The site on bacterial dihydrofolate reductase poses a problem of mixed chemistry. Leucines, prolines and aromatic rings lie among lysines, an arginine and loops with exposed backbone groups. A binder has to cover the nonpolar patches without stranding the polar atoms beside them, since any group that gives up water needs a new partner.

Target sequence: MIRSIIVAQSENRAIGINNTLPWHLPADLKRFKAITMGHHMIMGRKTYESIGNPLPGRTSIVVTRNKDLVFAGCTMAHSLAEAFEIAQNNNDSEAFVIGGAELIKEAINSCDKLYLTTIHQNFEGDTFLDALASDWKETEHVVHAPDDKNAYSYSFITYEK

Starting binder, an 89-residue minibinder: MKLEKYKEKLKKFLKKTDDGESYKLHEVEDDDFVNFNATFIYDGEPKFLSLRLKKNEDGDYSIINLNLYDFDGDPFDDVAQAILKELLK

Here is the predicted structure of the unmutated complex.
């Protein structure tokens, strides 16, 4: 099973502000759906709460230390390793860590693939990614100009170890 | 119309429409552009609203666009147009 991260960041590596995205970029949401459809999505509690509901066609695994916490329509896990084990035991081909920042920072050390969106503007944020280590190799890079639905220039970048 | 007037009208809409009264709204400024970005619950589902404004030479703001979409990025253009009409009345 491929262990993947999917995340969007600004030019200054902001990924969130006040438990929401600093930008609205529907092209990124469509790409996120296309990549994750039919797969397991692994997330922290705050990330699930910002989504609000399980997304159709995808299996939500929520990672929490609280053994009493349950969200309807979600699978609960108590570590990142347990979350990946659940997806593998359900015969998934690729599972995705989608957030928050602490879970992504943990996942970078153990994942095989990174789907990164970079929005080509600085944004105010309270949550940031670290710079990628040099052992991540870029395998795909597609640049997009702004349009009537997407106010910013952005790139879809794939990294592999 | 002044920037704060758009913000007031948008807040009023969100307070009446958000099923959980849990909406989030933040402002992103870039040169002469301002985006009001909102997340709110509508019909039990999260929706994203982006209102993009441009500052005119006289200090008033004009609407560039208003977009409404779900977490999958699917647009709700008819609802977006209804919101736009409400903001302008």
């Amino acid at each position: 099973m491929i262990r993947s991260i999917i995340v969007a960041q600004s030019e200054n590596r902001a990924i969130g502000i006040n438990n929401t995205l600093p930008w609205h970029l529907p092209a990124d949401l469509k790409r996120f759906k296309a990549i994750t459809m039919g797969h397991h999505m692994i997330m922290g509690r705050k990330t699930y709460e910002s989504i609000g509901n399980p997304l159709p066609g995808r299996t939500s695994i929520v990672v929490t230390r609280n053994k009493d916490l349950v969200f309807a329509g979600c699978t609960m896990a108590h570590s990142l390793a347990e979350a990946f084990e659940i997806a593998q035991n359900n015969n998934d081909s690729e599972a995705f860590v989608i957030g928050g920042a602490e879970l992504i920072k943990e996942a970078i050390n153990s994942c095989d693939k990174l789907y990164l969106t970079t929005i080509h503007q600085n944004f105010e944020g309270d949550t940031f990614l670290d710079a990628l280590a040099s052992d991540w190799k870029e395998t795909e890079h597609v640049v997009h100009a702004p349009d009537d639905k997407n106010a910013y220039s952005y790139s879809f970048i794939t990294y592999e170890k | 119309m002044k920037l704060e007037k758009y913000k007031e009208k948008l807040k009023k809409f969100l307070k009446k429409t958000d099923d959980g009264e849990s909406y989030k709204l933040h402002e992103v400024e870039d040169d002469d552009f301002v985006n009001f970005n909102a997340t709110f619950i509508y019909d039990g589902e999260p929706k994203f609203l982006s209102l993009r404004l441009k500052k005119n030479e006289d200090g008033d703001y004009s609407i560039i666009n208003l977009n409404l979409y779900d977490f999958d990025g699917d647009p709700f253009d008819d609802v977006a147009q209804a919101i736009l009409k409400e903001l302008l009345k």

Every structure and binding change here is a computed prediction, not an observation. Each mutant is built on the working design, the best sequence up to that point, and compared with it.

## Mutant 1: N37V/F71W

The predicted effect of N37V/F71W on affinity is detrimental. In the starting binder, N37 rests against target H24, while loop residue F71 meets the target's nonpolar F32, I51 and L55. The mutant cannot be placed reliably, so its contacts are unknown. Tryptophan may fit that patch poorly, but the valine could equally be responsible. Neither edit is kept.

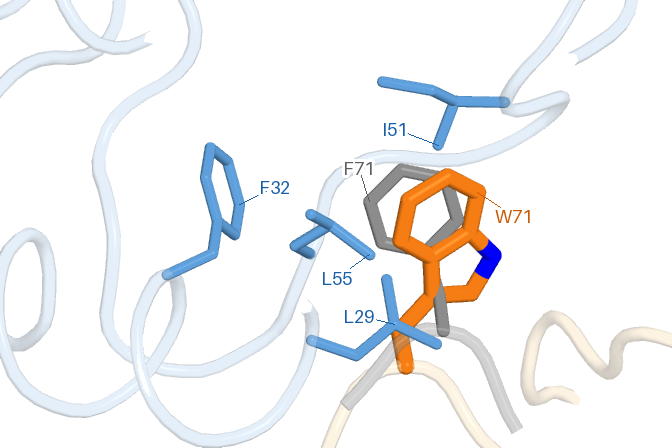
Binder edit F71W, with the old side chain in gray, the new one in orange, and target L29, F32, I51 and L55 in blue. Throughout, dashed lines are the polar contacts of just the one model drawn; the description keeps to bonds found in a majority of the models.

## Mutant 2: R52Y/F71N

Let's talk about R52Y/F71N. It is predicted to hurt binding badly. Binder R52, on strand 3, lies against target A151, and tyrosine removes its charge. Asparagine at 71 offers a small polar amide to a greasy patch, a plausible cost. With two edits and no dependable bound structure, that remains a guess. Both are dropped.

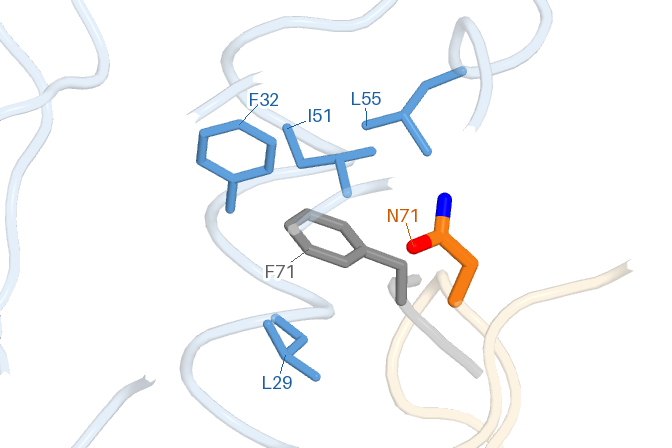
F71N near target L29, F32, I51 and L55, with the mutant laid onto the earlier design's pose.

## Mutant 3: N35F

Assessed for binding to the target, N35F is predicted to be far weaker than the working design. Binder N35, on strand 2, only grazes target Y152, and the mutant finds no settled placement. So light a contact does not explain the loss, though the position may be unsuited to a nonpolar side chain. N35 stays.

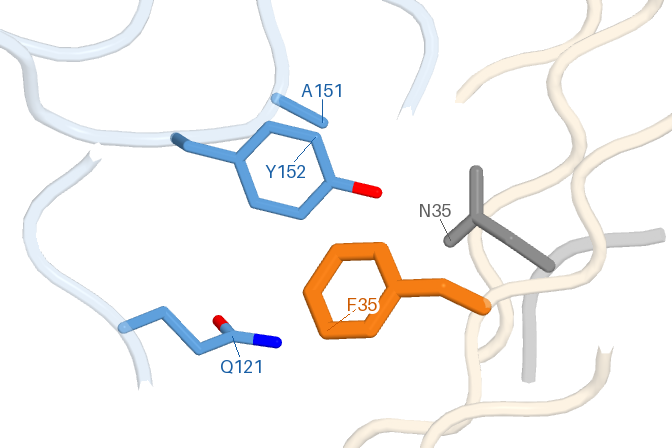
N35F beside target Q121, A151 and Y152.

## Mutant 4: P46K

A change is made to the binder, P46K, and the predicted outcome for binding is an improvement. The proline, on strand 3, only brushes target I51 and N53. Lysine lies against target S50 and hydrogen-bonds to its backbone. Its reach and terminal amine, both missing from proline, probably account for the gain. P46K joins the working design.

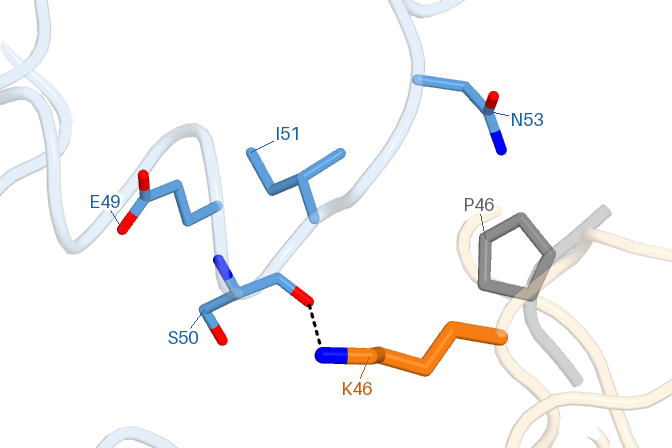
P46K with target E49, S50, I51 and N53.

## Mutant 5: D70S/D72E/P75K

The binder with D70S/D72E/P75K is predicted to underperform the working design by a wide margin. All three edits fall in one binder loop. D70 skims target L29, P75 skims target K30 and K149, and D72 forms salt bridges with target K33 and R58. No trustworthy complex emerges. Glutamate may misplace the bridging charge, or the new lysine may repel the target's lysines. None is kept.

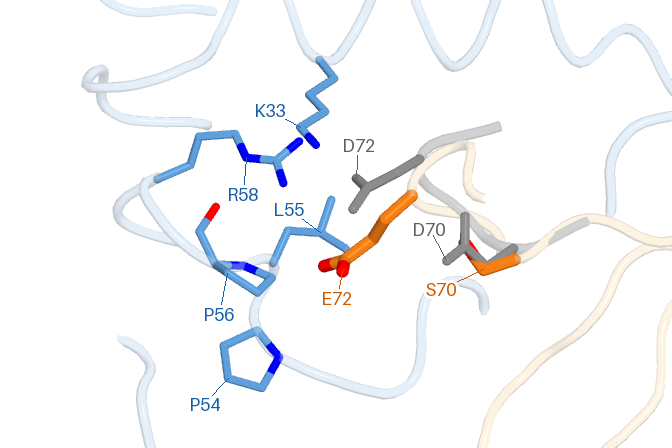
D72E and D70S near target K33, P54, L55, P56 and R58, with the mutant laid onto the earlier design's pose.

## Mutant 6: K46S/R52K

The expected effect of K46S/R52K on affinity is strongly detrimental. Serine is probably too short to keep binder K46's hold on target S50, and lysine replaces the arginine lying against target A151. The mutant's placement is too uncertain to show which matters more. K46 and R52 remain.

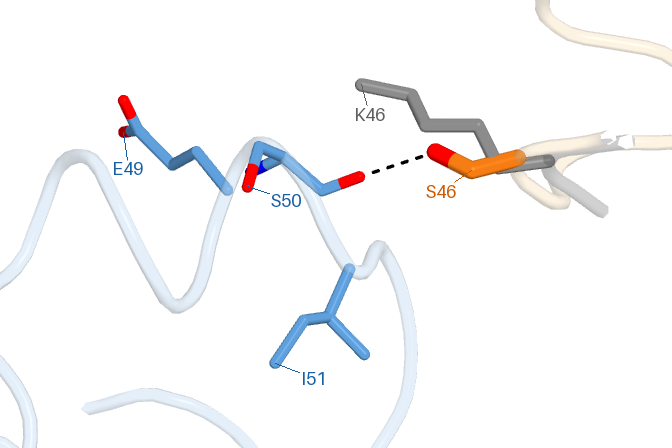
K46S with target E49, S50 and I51.

## Mutant 7: P75V

Next is P75V, which is predicted to help binding. The binder's loop proline hardly reaches target K30 and K149, whereas valine nestles against target P26 and K149. A proline ring and a lysine's carbon chain both offer nonpolar surface, which likely suits the branched side chain. Binder H26 also regains contact with target P22, while binder G73 loses its backbone hydrogen bond to target K30. P75V is carried forward.

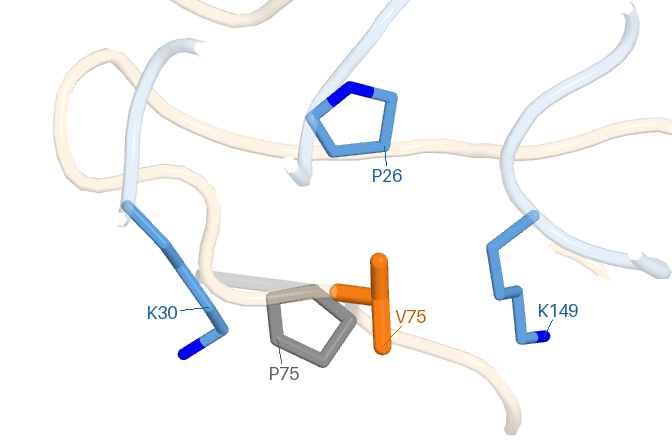
P75V with target P26, K30 and K149.

## Mutant 8: N65M

When binding is assessed for N65M, the mutant is predicted to bind less strongly than the working design. Binder N65, on strand 4, hydrogen-bonds to the backbone of target D148. Methionine gives that up for contact with target K149 and A151. Nearby binder N67 also loses its bonds to the D148 backbone and to K149, bonding to the K149 backbone instead. The added packing apparently does not repay the disturbed polar pairing. N65 stays.

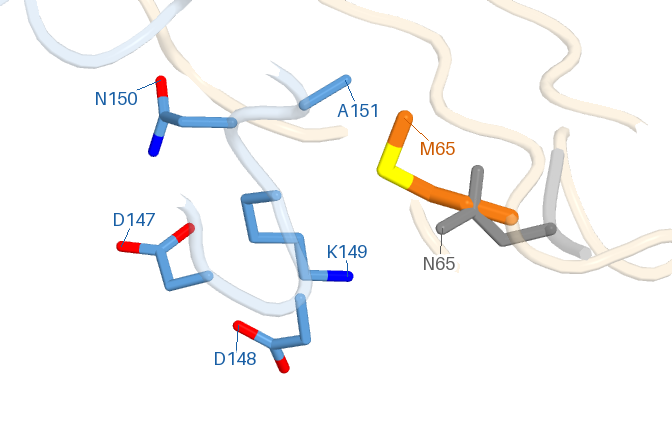
N65M with target D147, D148, K149, N150 and A151.

## Mutant 9: F48L/N67V/D70N

The binder receives F48L/N67V/D70N, and predicted binding improves. On strand 3, F48 leans on target L29, while the smaller leucine meets target H24. On strand 4, valine keeps N67's contact with target K149 but gives up its hydrogen bonds to D148 and K149. Position 70 still only skims target L29.

Elsewhere, binder K46 gains a bond to the backbone of target E49, while the salt bridges from binder D72 to target K33 and binder D74 to target K30 drop out. A better nonpolar fit may outweigh the polar losses, but no single edit can be credited. All three are kept.

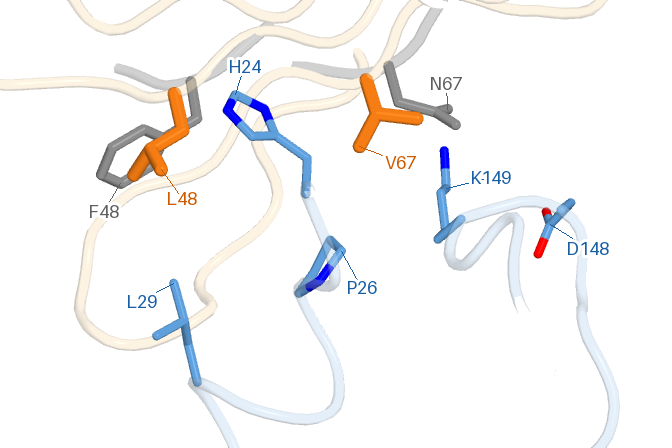
N67V and F48L with target H24, P26, L29, D148 and K149.

## Mutant 10: N65M/Y69M

The binder with N65M/Y69M is predicted to fall far short of the working design. Binder Y69, on strand 4, covers target H24, P26 and L29 and hydrogen-bonds to H24 and the L25 backbone. Methionine lacks its hydroxyl, and N65M again removes the amide that bonds to target D148. No reliable complex is found. N65M was unfavorable alone, but the share due to Y69M is unknown. The pair is discarded.

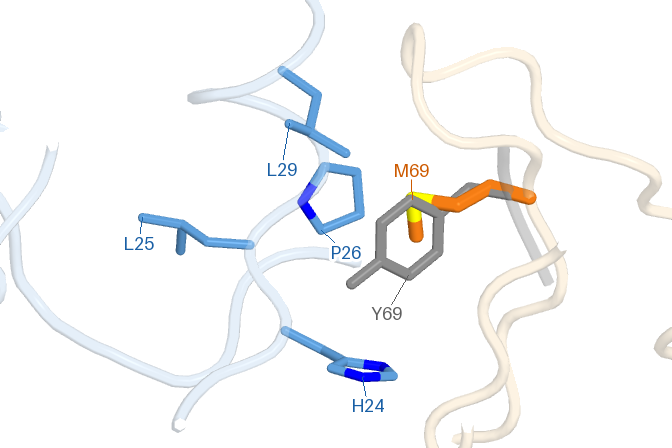
Y69M near target H24, L25, P26 and L29, with the mutant laid onto the earlier design's pose.

## Mutant 11: G20S/Y69M

The predicted effect of G20S/Y69M on affinity is strongly beneficial. Binder M69 still covers target H24, P26 and L29, without the tyrosine's hydrogen bonds. Binder K46 regains contact with target S50, and the binder's own S50 leaves target H24. Loop position 20 has no lasting target contact as either glycine or serine.

Flexible methionine may mold well to this patch, and serine could steady the binder's loop, but their contributions cannot be separated. The result suggests that mutant 10 suffered from N65M or from that particular pairing. Both edits are adopted.

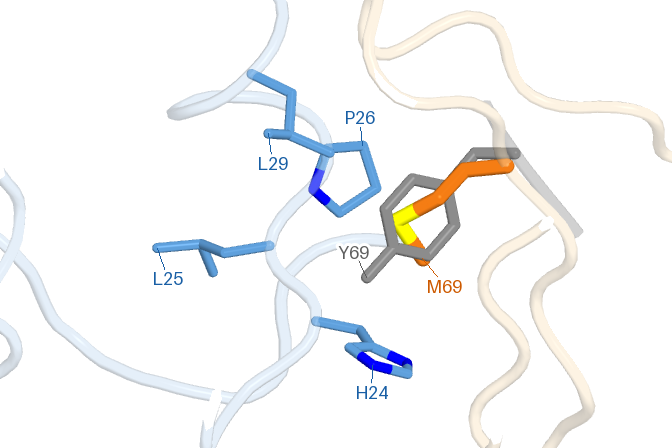
Y69M with target H24, L25, P26 and L29.

## Mutant 12: H26F/N35V

Consider H26F/N35V, which is predicted to hurt binding severely. Binder H26, on strand 1, touches target I17 and P22 and hydrogen-bonds to the P22 backbone. Phenylalanine cannot make that bond and lies against I17 and T20 instead. Valine at 35 turns a glancing contact with target Y152 into a firm one.

Binder N37 gains contact with target W23 and a bond to Y152. The backbone hydrogen bond to target H24 passes from binder L49 to A38, and binder F71 leaves target S50. This suggests a shifted, less favorable seating. Neither edit is kept.

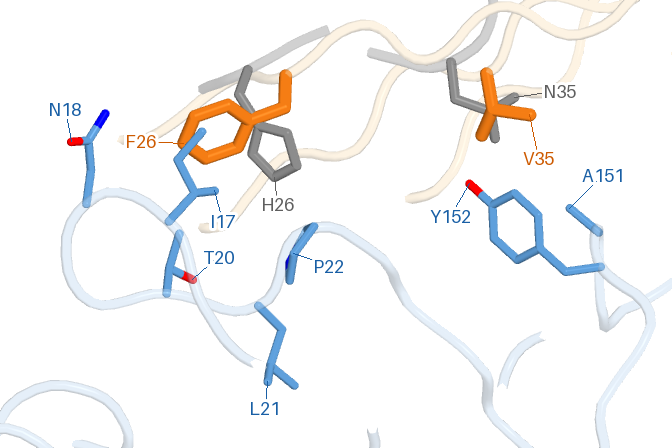
H26F and N35V with target I17, N18, T20, L21, P22, A151 and Y152.

## Mutant 13: V67Q/G73R

Assessed against the target, V67Q/G73R is expected to bind far less strongly than the working design. Binder V67 rests on target K149, and loop residue G73 lies just within reach of target P26, L29 and K30. The mutant has no credible placement. Arginine adds bulk and positive charge near a target lysine and may strain the loop, though the longer glutamine could also fit poorly. Both are dropped.

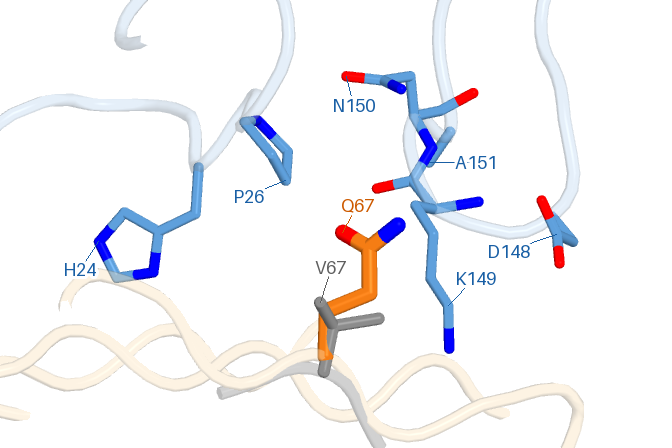
V67Q near target H24, P26, D148, K149, N150 and A151, with the mutant laid onto the earlier design's pose.

## Mutant 14: L49I/D74E

With the change L49I/D74E, predicted binding declines steeply. Isoleucine preserves the backbone hydrogen bond from binder position 49 to target H24. The salt bridge from binder D74 to target K30, present again in the working design, disappears with glutamate, which has no stable target contact. Binder H26 and K46 lose packing against target P22 and S50, respectively, while binder K24 picks up target N18. The acid's length may matter, but isoleucine's branching could also disturb strand 3. Neither is retained.

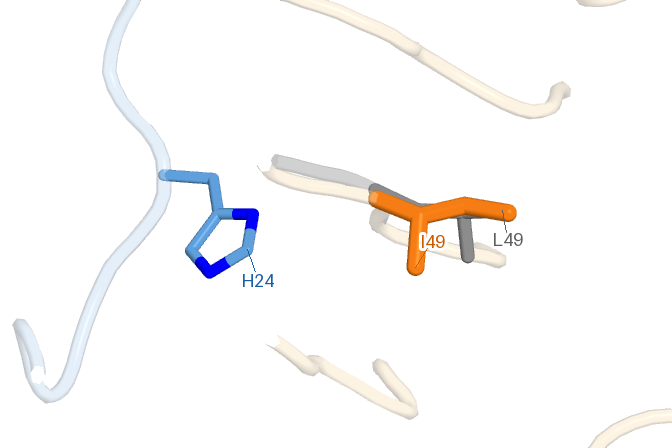
L49I with target H24.

## Mutant 15: N35V

The binder with N35V alone is predicted to underperform the working design. Valine again presses against target Y152, where asparagine only grazed A151 and Y152. Binder N37 bonds to target Y152 and binder R52 to the backbone of target D147. As in mutant 12, target H24 trades its bond with binder L49 for one with A38, and binder F71 leaves target S50.

N35V is therefore enough to cause that rearrangement, and the new contacts seem not to compensate. The larger loss in mutant 12 points to an added cost from H26F. N35 stays.

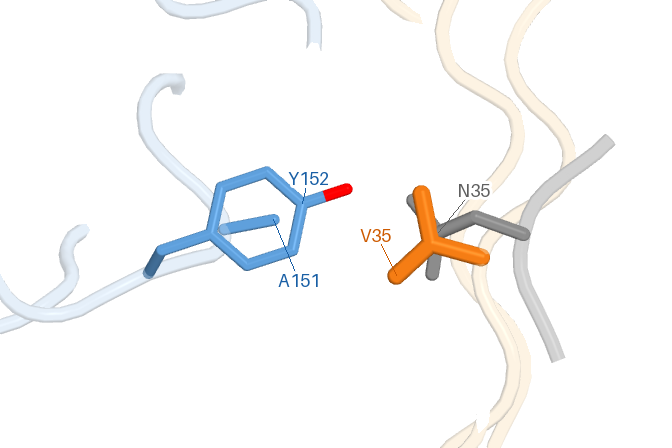
N35V with target A151 and Y152.

## Mutant 16: N35V/R52K/D72E

The computed effect of N35V/R52K/D72E on affinity is strongly detrimental. Besides the valine next to target Y152, the edits alter binder R52, which meets target A151, and binder D72, which touches target K33 and pairs with R58. The bound arrangement is unresolved. The loss exceeds that of N35V alone, suggesting that at least one charge-preserving swap adds a cost. None is kept.

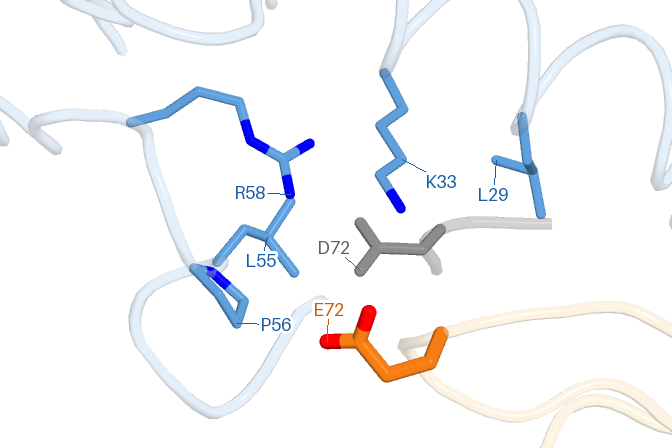
D72E near target L29, K33, L55, P56 and R58, with the mutant laid onto the earlier design's pose.

## What the target asks of a binder

The best design overall is mutant 11, carrying G20S/P46K/F48L/N67V/Y69M/D70N/P75V. It is predicted to bind far more strongly than the starting binder, and its interface is modelled with confidence.

Final sequence: MKLEKYKEKLKKFLKKTDDSESYKLHEVEDDDFVNFNATFIYDGEKKLLSLRLKKNEDGDYSIINLVLMNFDGDVFDDVAQAILKELLK

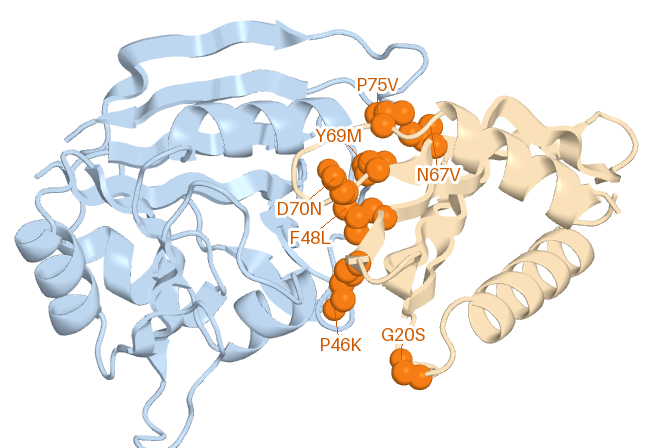
The final complex, with the target in pale blue, the binder in pale orange and side chains that differ from the start as orange spheres.

The predictions favor moderately sized nonpolar side chains around target H24, P26, L29 and K149, supplied by binder L48, M69, V67 and V75. Of these, only V75 is tested alone. Binder F71 adds an aromatic face against target S50 and I51.

Around that patch, they favor polar groups that reach the target's backbone: binder H26 to P22, K46 to E49 and S50, and N65 to D148. The backbone of binder L49 bonds to target H24. Binder aspartates 72, 74 and 77 pair with target R58, K30 and K149, respectively, and binder R52 rests against target A151.

They disfavor nonpolar replacements for binder N35 or N65, even when these add contact, and probably for H26 too. Mutants that lengthen D72 or D74, replace F71 or R52, or put positive charge at 73 or 75 also fare poorly, though always with other edits present. Overall, the predictions favor fitting the nonpolar patch while keeping the surrounding backbone hydrogen bonds in place.